Mutating a minibinder against a Vibrio RNA helicase

The target, an ATP-dependent RNA helicase from Vibrio: MNTPIEVEVSPANSTADSVEQIVYPVDKKRKRELLSYLIGSKNWQQVLVFCRTKEGAEALSKELKLDGIQAVSMHGDKSQGARTRALEEFKSGKARAMIATDVAARGIDIKELEHVVNFDMPFKAEDYVHRIGRSGRAGHKGHAVSLMSHDEEYLLNAIERLLDKKLPQEWLEGYEPSPIENVIEEPSGRRGRSRASEKRKMKAKLGIHKNRGKAKRR

The starting 64-residue binder: SNMERAREYLKSPKYSEDFRENLKIFLEELREQLSDGEITPEELEEELEEFLDLMDRHVEIMKQ

The binder's second and third helices lie across two aromatic residues of the target, Phe123 in a loop and Tyr154 in a helix. Charged target residues surround them, including Lys28, Arg52, Lys124 and Asp151. All structures and binding changes here are computed, not measured. Each variant is made from the best design so far, the incumbent, and compared with it. Mutations are always in the binder.

1. Asn22 to Asp, His58 to Tyr and Ile61 to Lys. Asn22 hydrogen-bonds to the target's Arg52 and Asp151 and touches Phe123, His58 rests on Tyr154, and Ile61 has no steady partner. The predicted hold on the target is stronger, and this variant becomes the incumbent. In a shifted pose, Asp22 forms a salt bridge with Arg52 and a hydrogen bond with Tyr154, though it sits near the like-charged Asp151. Tyr58 spans Glu153 and Tyr154, and Lys61 grazes Asn157. The salt bridge and larger ring may both help.

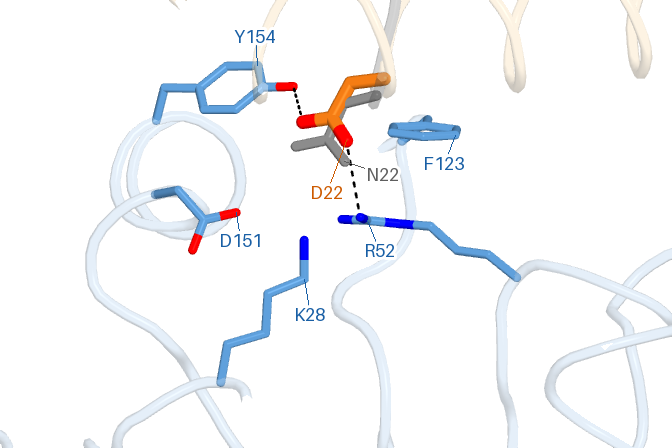
Asn22 to Asp near Arg52, Phe123, Asp151 and Tyr154, with the old side chain gray, the new one orange and target residues blue. In every panel, a dashed line is a polar contact in that particular model; a bond that most other predictions lack is treated as absent in the text.

2. Asp18 to Asn and Ile25 to Lys. Asp18 pairs with the target's Lys28, and Ile25 lies against Arg52, Thr53 and Phe123. The computed effect on binding is a large reduction. The binder has no reliable placement, so new contacts are unknown. Losing a salt bridge could be costly, as could bringing a positive charge near Arg52.

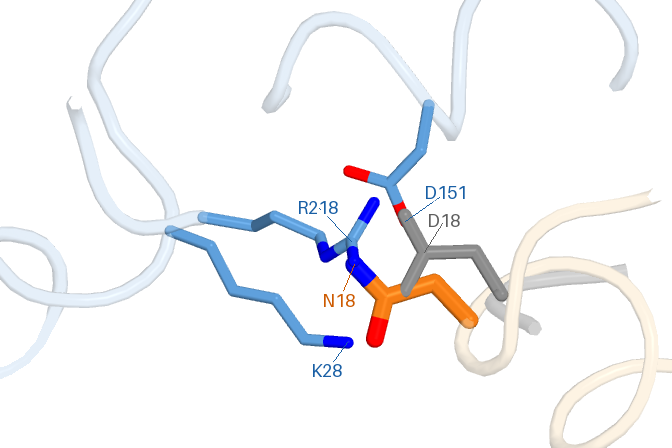
Asp18 to Asn, overlaid on the earlier pose, with the target's Lys28 and Asp151.

3. Phe51 to Leu. Phe51 touches both of the target's central aromatics, Phe123 and Tyr154. With Leu, the binder is predicted to bind far less tightly, and its position becomes uncertain. Leucine is still hydrophobic, so the loss probably reflects the size and flat face of the missing ring.

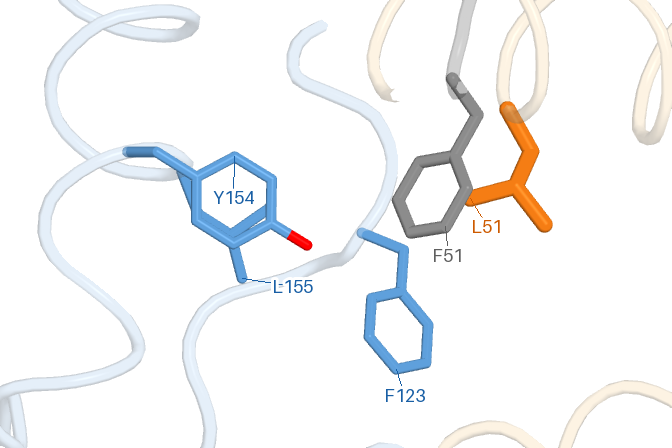
Phe51 to Leu beside the target's Phe123, Tyr154 and Leu155.

4. Glu17 to His, Asp22 to Leu and Tyr58 to Trp. Glu17 has no steady contact, Asp22 bonds to the target's Arg52 and Tyr154, and Tyr58 covers Glu153 and Tyr154. Predicted affinity turns out much lower, with no dependable pose. Leucine cannot make Asp22's polar bonds, a plausible cause, although the bulkier Trp58 may contribute.

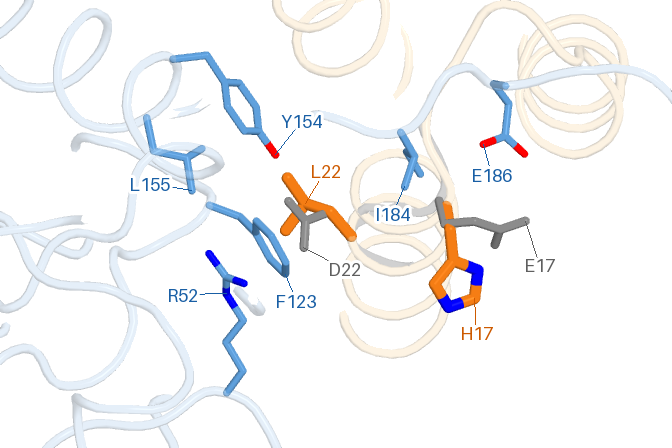
Asp22 to Leu and Glu17 to His, overlaid on the earlier pose, with the target's Arg52, Phe123 and Tyr154.

5. Met55 to Tyr. Met55 leans on the target's Tyr154. This binder is computed to bind far more strongly, and the mutation is kept. Tyr55 touches the same residue, but the pose shifts. The binder's Glu32 gains a salt bridge with Lys54, its Tyr58 reaches Asn157, and its Lys61 hydrogen-bonds to Asn157, while its Glu38 loses a salt bridge with Arg106. A rigid ring in place of a flexible chain may seat the binder better around Tyr154.

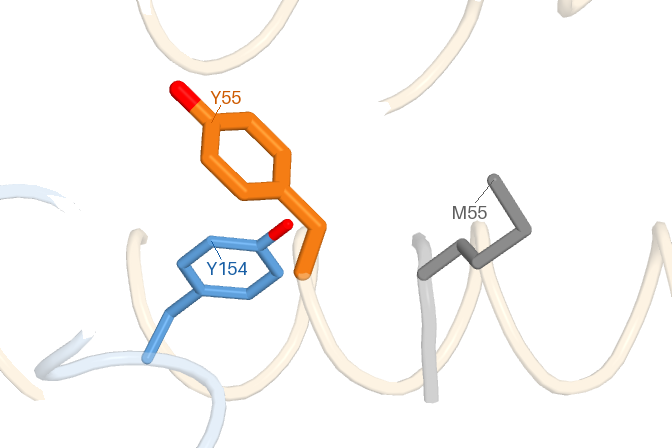
Met55 to Tyr next to the target's Tyr154.

6. Tyr58 to His. Tyr58 now hydrogen-bonds to the target's Glu153 and also touches Tyr154 and Asn157. With the original histidine restored, modelled binding appears diminished. His58 reaches only Tyr154, the pose moves, and the binder's Lys61 loses its bond to Asn157. This single change supports tyrosine here, probably for its longer reach and its hydroxyl.

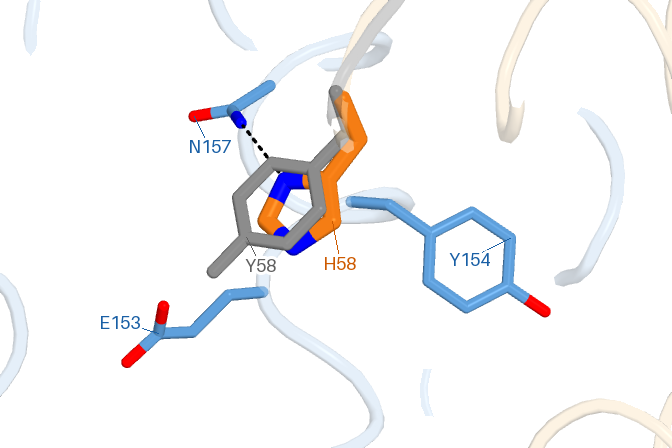
Tyr58 to His, with the old binder overlaid on the new pose, near Glu153, Tyr154 and Asn157.

7. Glu28 to Ala. The binder's Glu28 makes no lasting contact with the target. The predicted hold is essentially unchanged, and the incumbent stays. Ala28 finds no partner either, as expected for a position that contributes little to the interface.

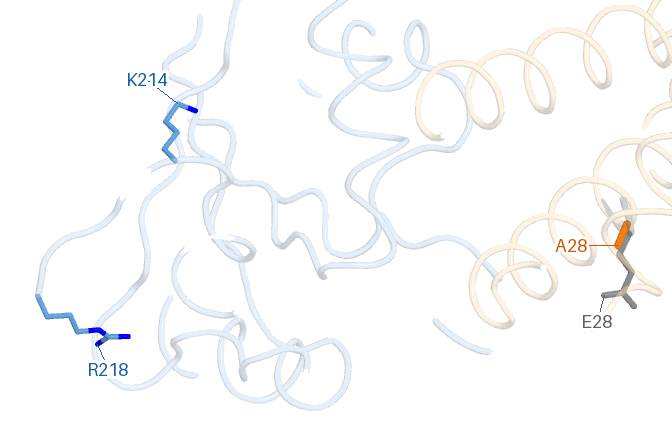
Glu28 to Ala, with the target's Lys214 and Arg218.

8. Glu47 to Asn and Leu54 to Asp. Glu47 forms a salt bridge with the target's Lys124, and Leu54 touches Tyr154 and Ala158. The computed effect is an improvement, and both mutations are carried forward. Asn47 still touches Lys124 but without the salt bridge, and Asp54 keeps only Ala158. These contacts do not explain the gain, and neither mutation is tested alone.

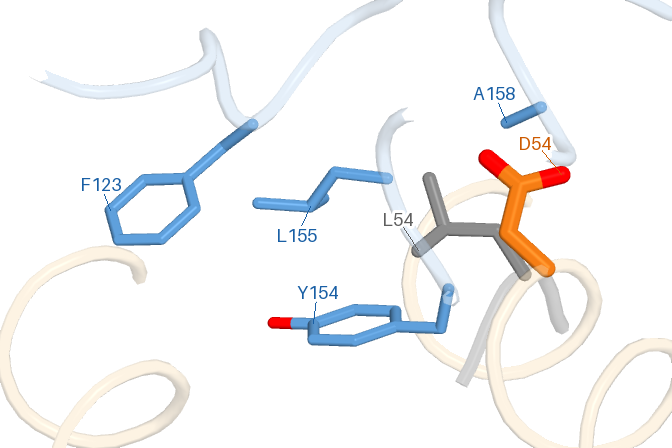
Leu54 to Asp among the target's Phe123, Tyr154, Leu155 and Ala158.

9. Asp22 to Met, Asn47 to Glu and Glu50 to Asp. Asp22 bonds to the target's Arg52 and Tyr154, Asn47 touches Lys124, and Glu50 sits near the like-charged Glu126. The binder is predicted to bind much less tightly. Met22 lies against Arg52, Phe123, Asp151 and Tyr154 without polar bonds, Glu47 only brushes Lys124, and Asp50 has no steady contact. Packing at position 22 seems a poor substitute for charge pairing, though the other mutations may share the blame.

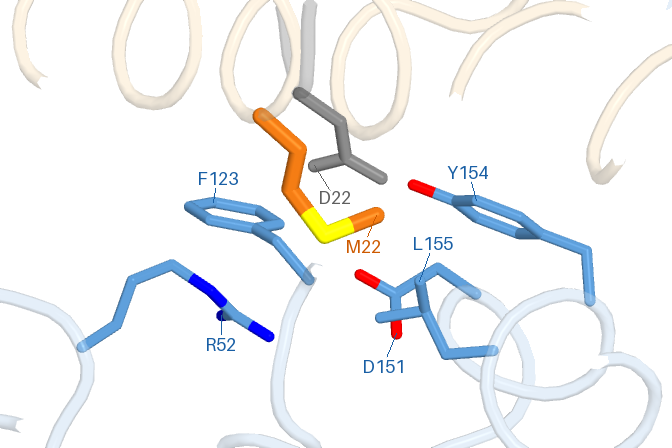
Asp22 to Met amid the target's Arg52, Phe123, Asp151 and Tyr154.

10. Asp22 to Pro, Glu29 to Thr and Asp54 to Gly. The old residues contact the target's Arg52, Phe123 and Ala158, respectively. Computed affinity turns out far lower, and no trustworthy pose emerges. The salt bridge to Arg52 is no longer possible, and proline and glycine both tend to destabilize helices, so the binder's own shape may suffer too.

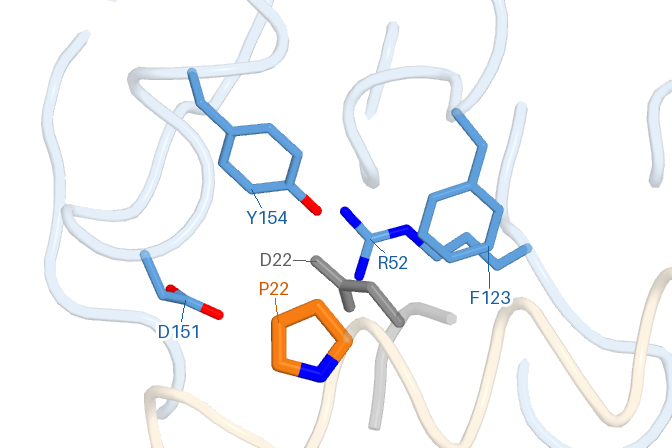
Asp22 to Pro, with the target's Arg52, Phe123, Asp151 and Tyr154.

11. Phe26 to His, Glu32 to Lys and Phe51 to Leu. Phe26 touches the target's Phe123 and Lys124, Glu32 pairs with Lys54, and Phe51 spans Phe123 and Tyr154. This binder is modelled to bind far more weakly and cannot be placed with confidence. Leu51 was costly alone, so it may suffice as an explanation. A more polar ring at 26 and a positive charge facing Lys54 could add to the loss.

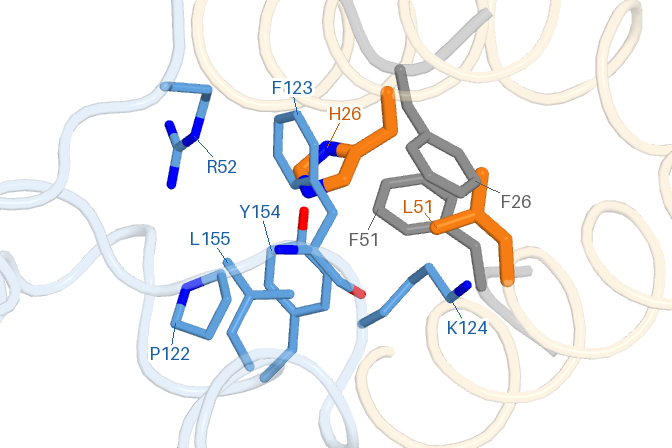
Phe26 to His and Phe51 to Leu, overlaid on the earlier pose, with Phe123, Lys124 and Tyr154.

12. Glu17 to Asp, Phe51 to Leu and Arg57 to Gln. Glu17 has no steady partner, Phe51 contacts the target's two aromatics, and Arg57 lies against the like-charged Arg161. Predicted binding appears diminished. In a shifted pose, Leu51 still touches Phe123 and Tyr154, and Asp17 remains free. Gln57 hydrogen-bonds to Asn157 and Arg161, and the binder's Asp54 gains a salt bridge with Arg161. These bonds may partly offset the missing ring, since the loss is milder than in the earlier Leu51 variants.

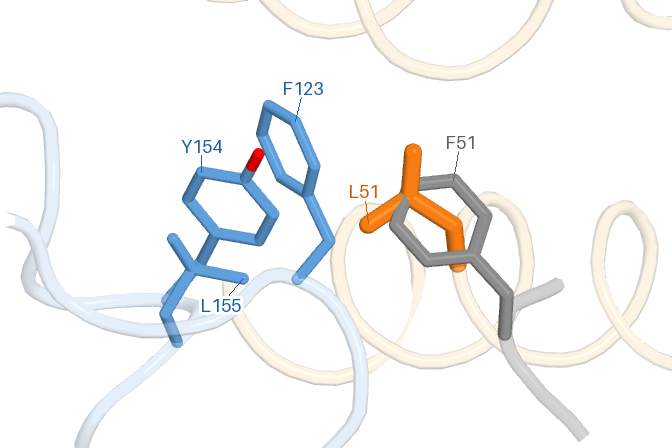
Phe51 to Leu, with the target's Phe123, Tyr154 and Leu155.

13. Phe26 to Trp, Glu50 to Asp and Phe51 to Tyr. Phe26 rests on the target's Phe123 and Lys124, Glu50 is near Glu126, and Phe51 lies against Phe123 and Tyr154. The predicted hold is about the same, so the incumbent remains. The pose shifts, but both new rings keep the old partners, and Tyr51 adds a hydrogen bond to Tyr154. Asp50 has no steady contact. Both aromatic positions seem to accept larger rings, at least in this combination.

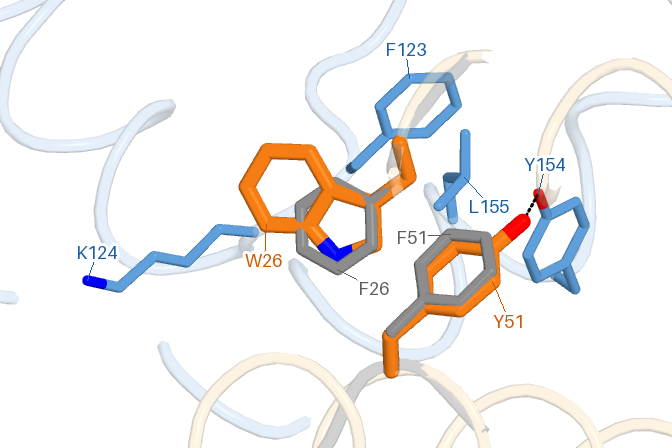
Phe51 to Tyr and Phe26 to Trp, with the old binder overlaid on the new pose, near Phe123, Lys124 and Tyr154.

14. Asp18 to Gln and Asp22 to Leu. These aspartates form salt bridges with the target's Lys28 and Arg52, respectively. The computed effect is a large reduction in binding. Both new residues touch the target, but both salt bridges and the hydrogen bond to Tyr154 are gone. As the pose moves, the binder's Phe26 loses Lys124 and its Tyr58 loses Asn157. The charge pairs apparently matter more than any relief from repulsion by the target's Asp151.

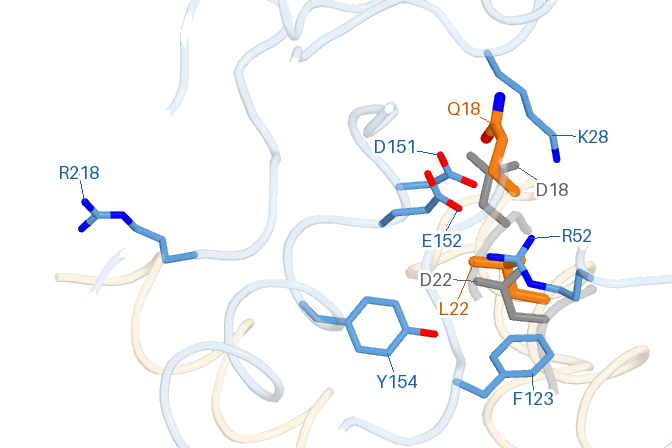
Asp22 to Leu and Asp18 to Gln near the target's Lys28, Arg52, Phe123 and Asp151.

15. Ile25 to Phe, Phe51 to Leu and Tyr55 to Asp. Ile25 touches the target's Phe123, Tyr55 touches Tyr154, and Phe51 touches both. The binder is predicted to bind much less tightly, with no credible placement. Removing two rings from around Tyr154 is the likely cause, and the effect of Phe25 cannot be separated out.

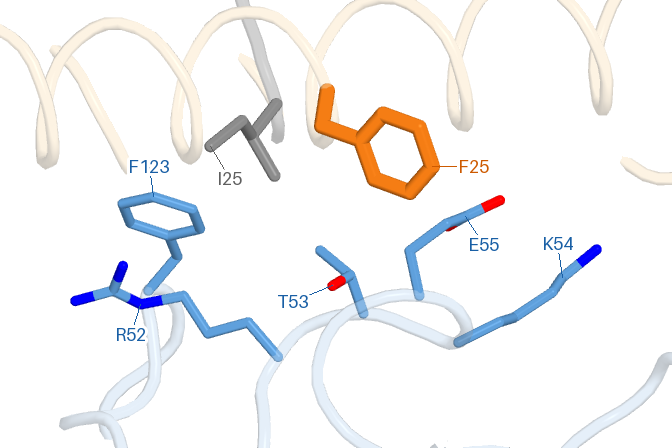
Ile25 to Phe, with the target's Arg52, Thr53, Lys54 and Phe123.

The best design overall is variant 8, which carries Asp22, Asn47, Asp54, Tyr55, Tyr58 and Lys61. It has a confidently modelled interface and is predicted to bind far better than the starting binder.

Its sequence: SNMERAREYLKSPKYSEDFREDLKIFLEELREQLSDGEITPEELEENLEEFLDDYDRYVEKMKQ

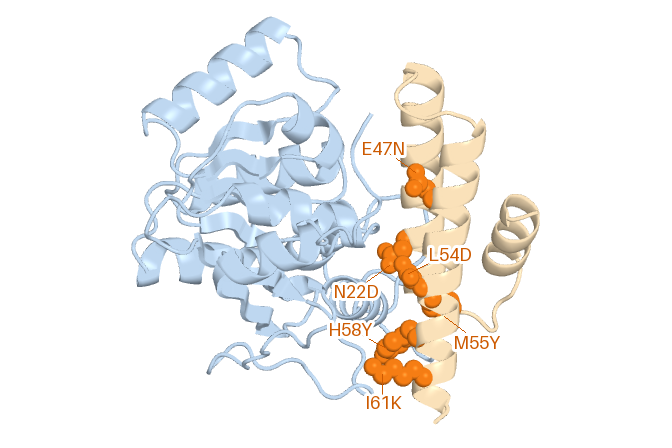
The final complex, with the target pale blue, the binder pale orange and side chains that differ from the start as orange spheres.

For this target, the predictions favor aromatic rings around its Phe123 and Tyr154. Single mutations give the clearest evidence: Phe over Leu at binder position 51, Tyr over Met at 55, and Tyr over His at 58, where the ring also reaches Glu153 and Asn157. The binder's Ile25 and Phe26 add cover over Phe123, and Trp26 with Tyr51 appears tolerated.

Around this core, the predictions favor acidic binder residues facing the target's positive charges: Asp22 for Arg52, Asp18 for Lys28 and, more tentatively, Glu32 for Lys54. That evidence comes from combined mutations, and the rule has limits, since the salt bridge from position 47 to Lys124 appears dispensable. They argue against a nonpolar residue at 22, neutralizing 18, or giving up the rings at 51 and 55, and probably against helix-breaking residues within the contact helices.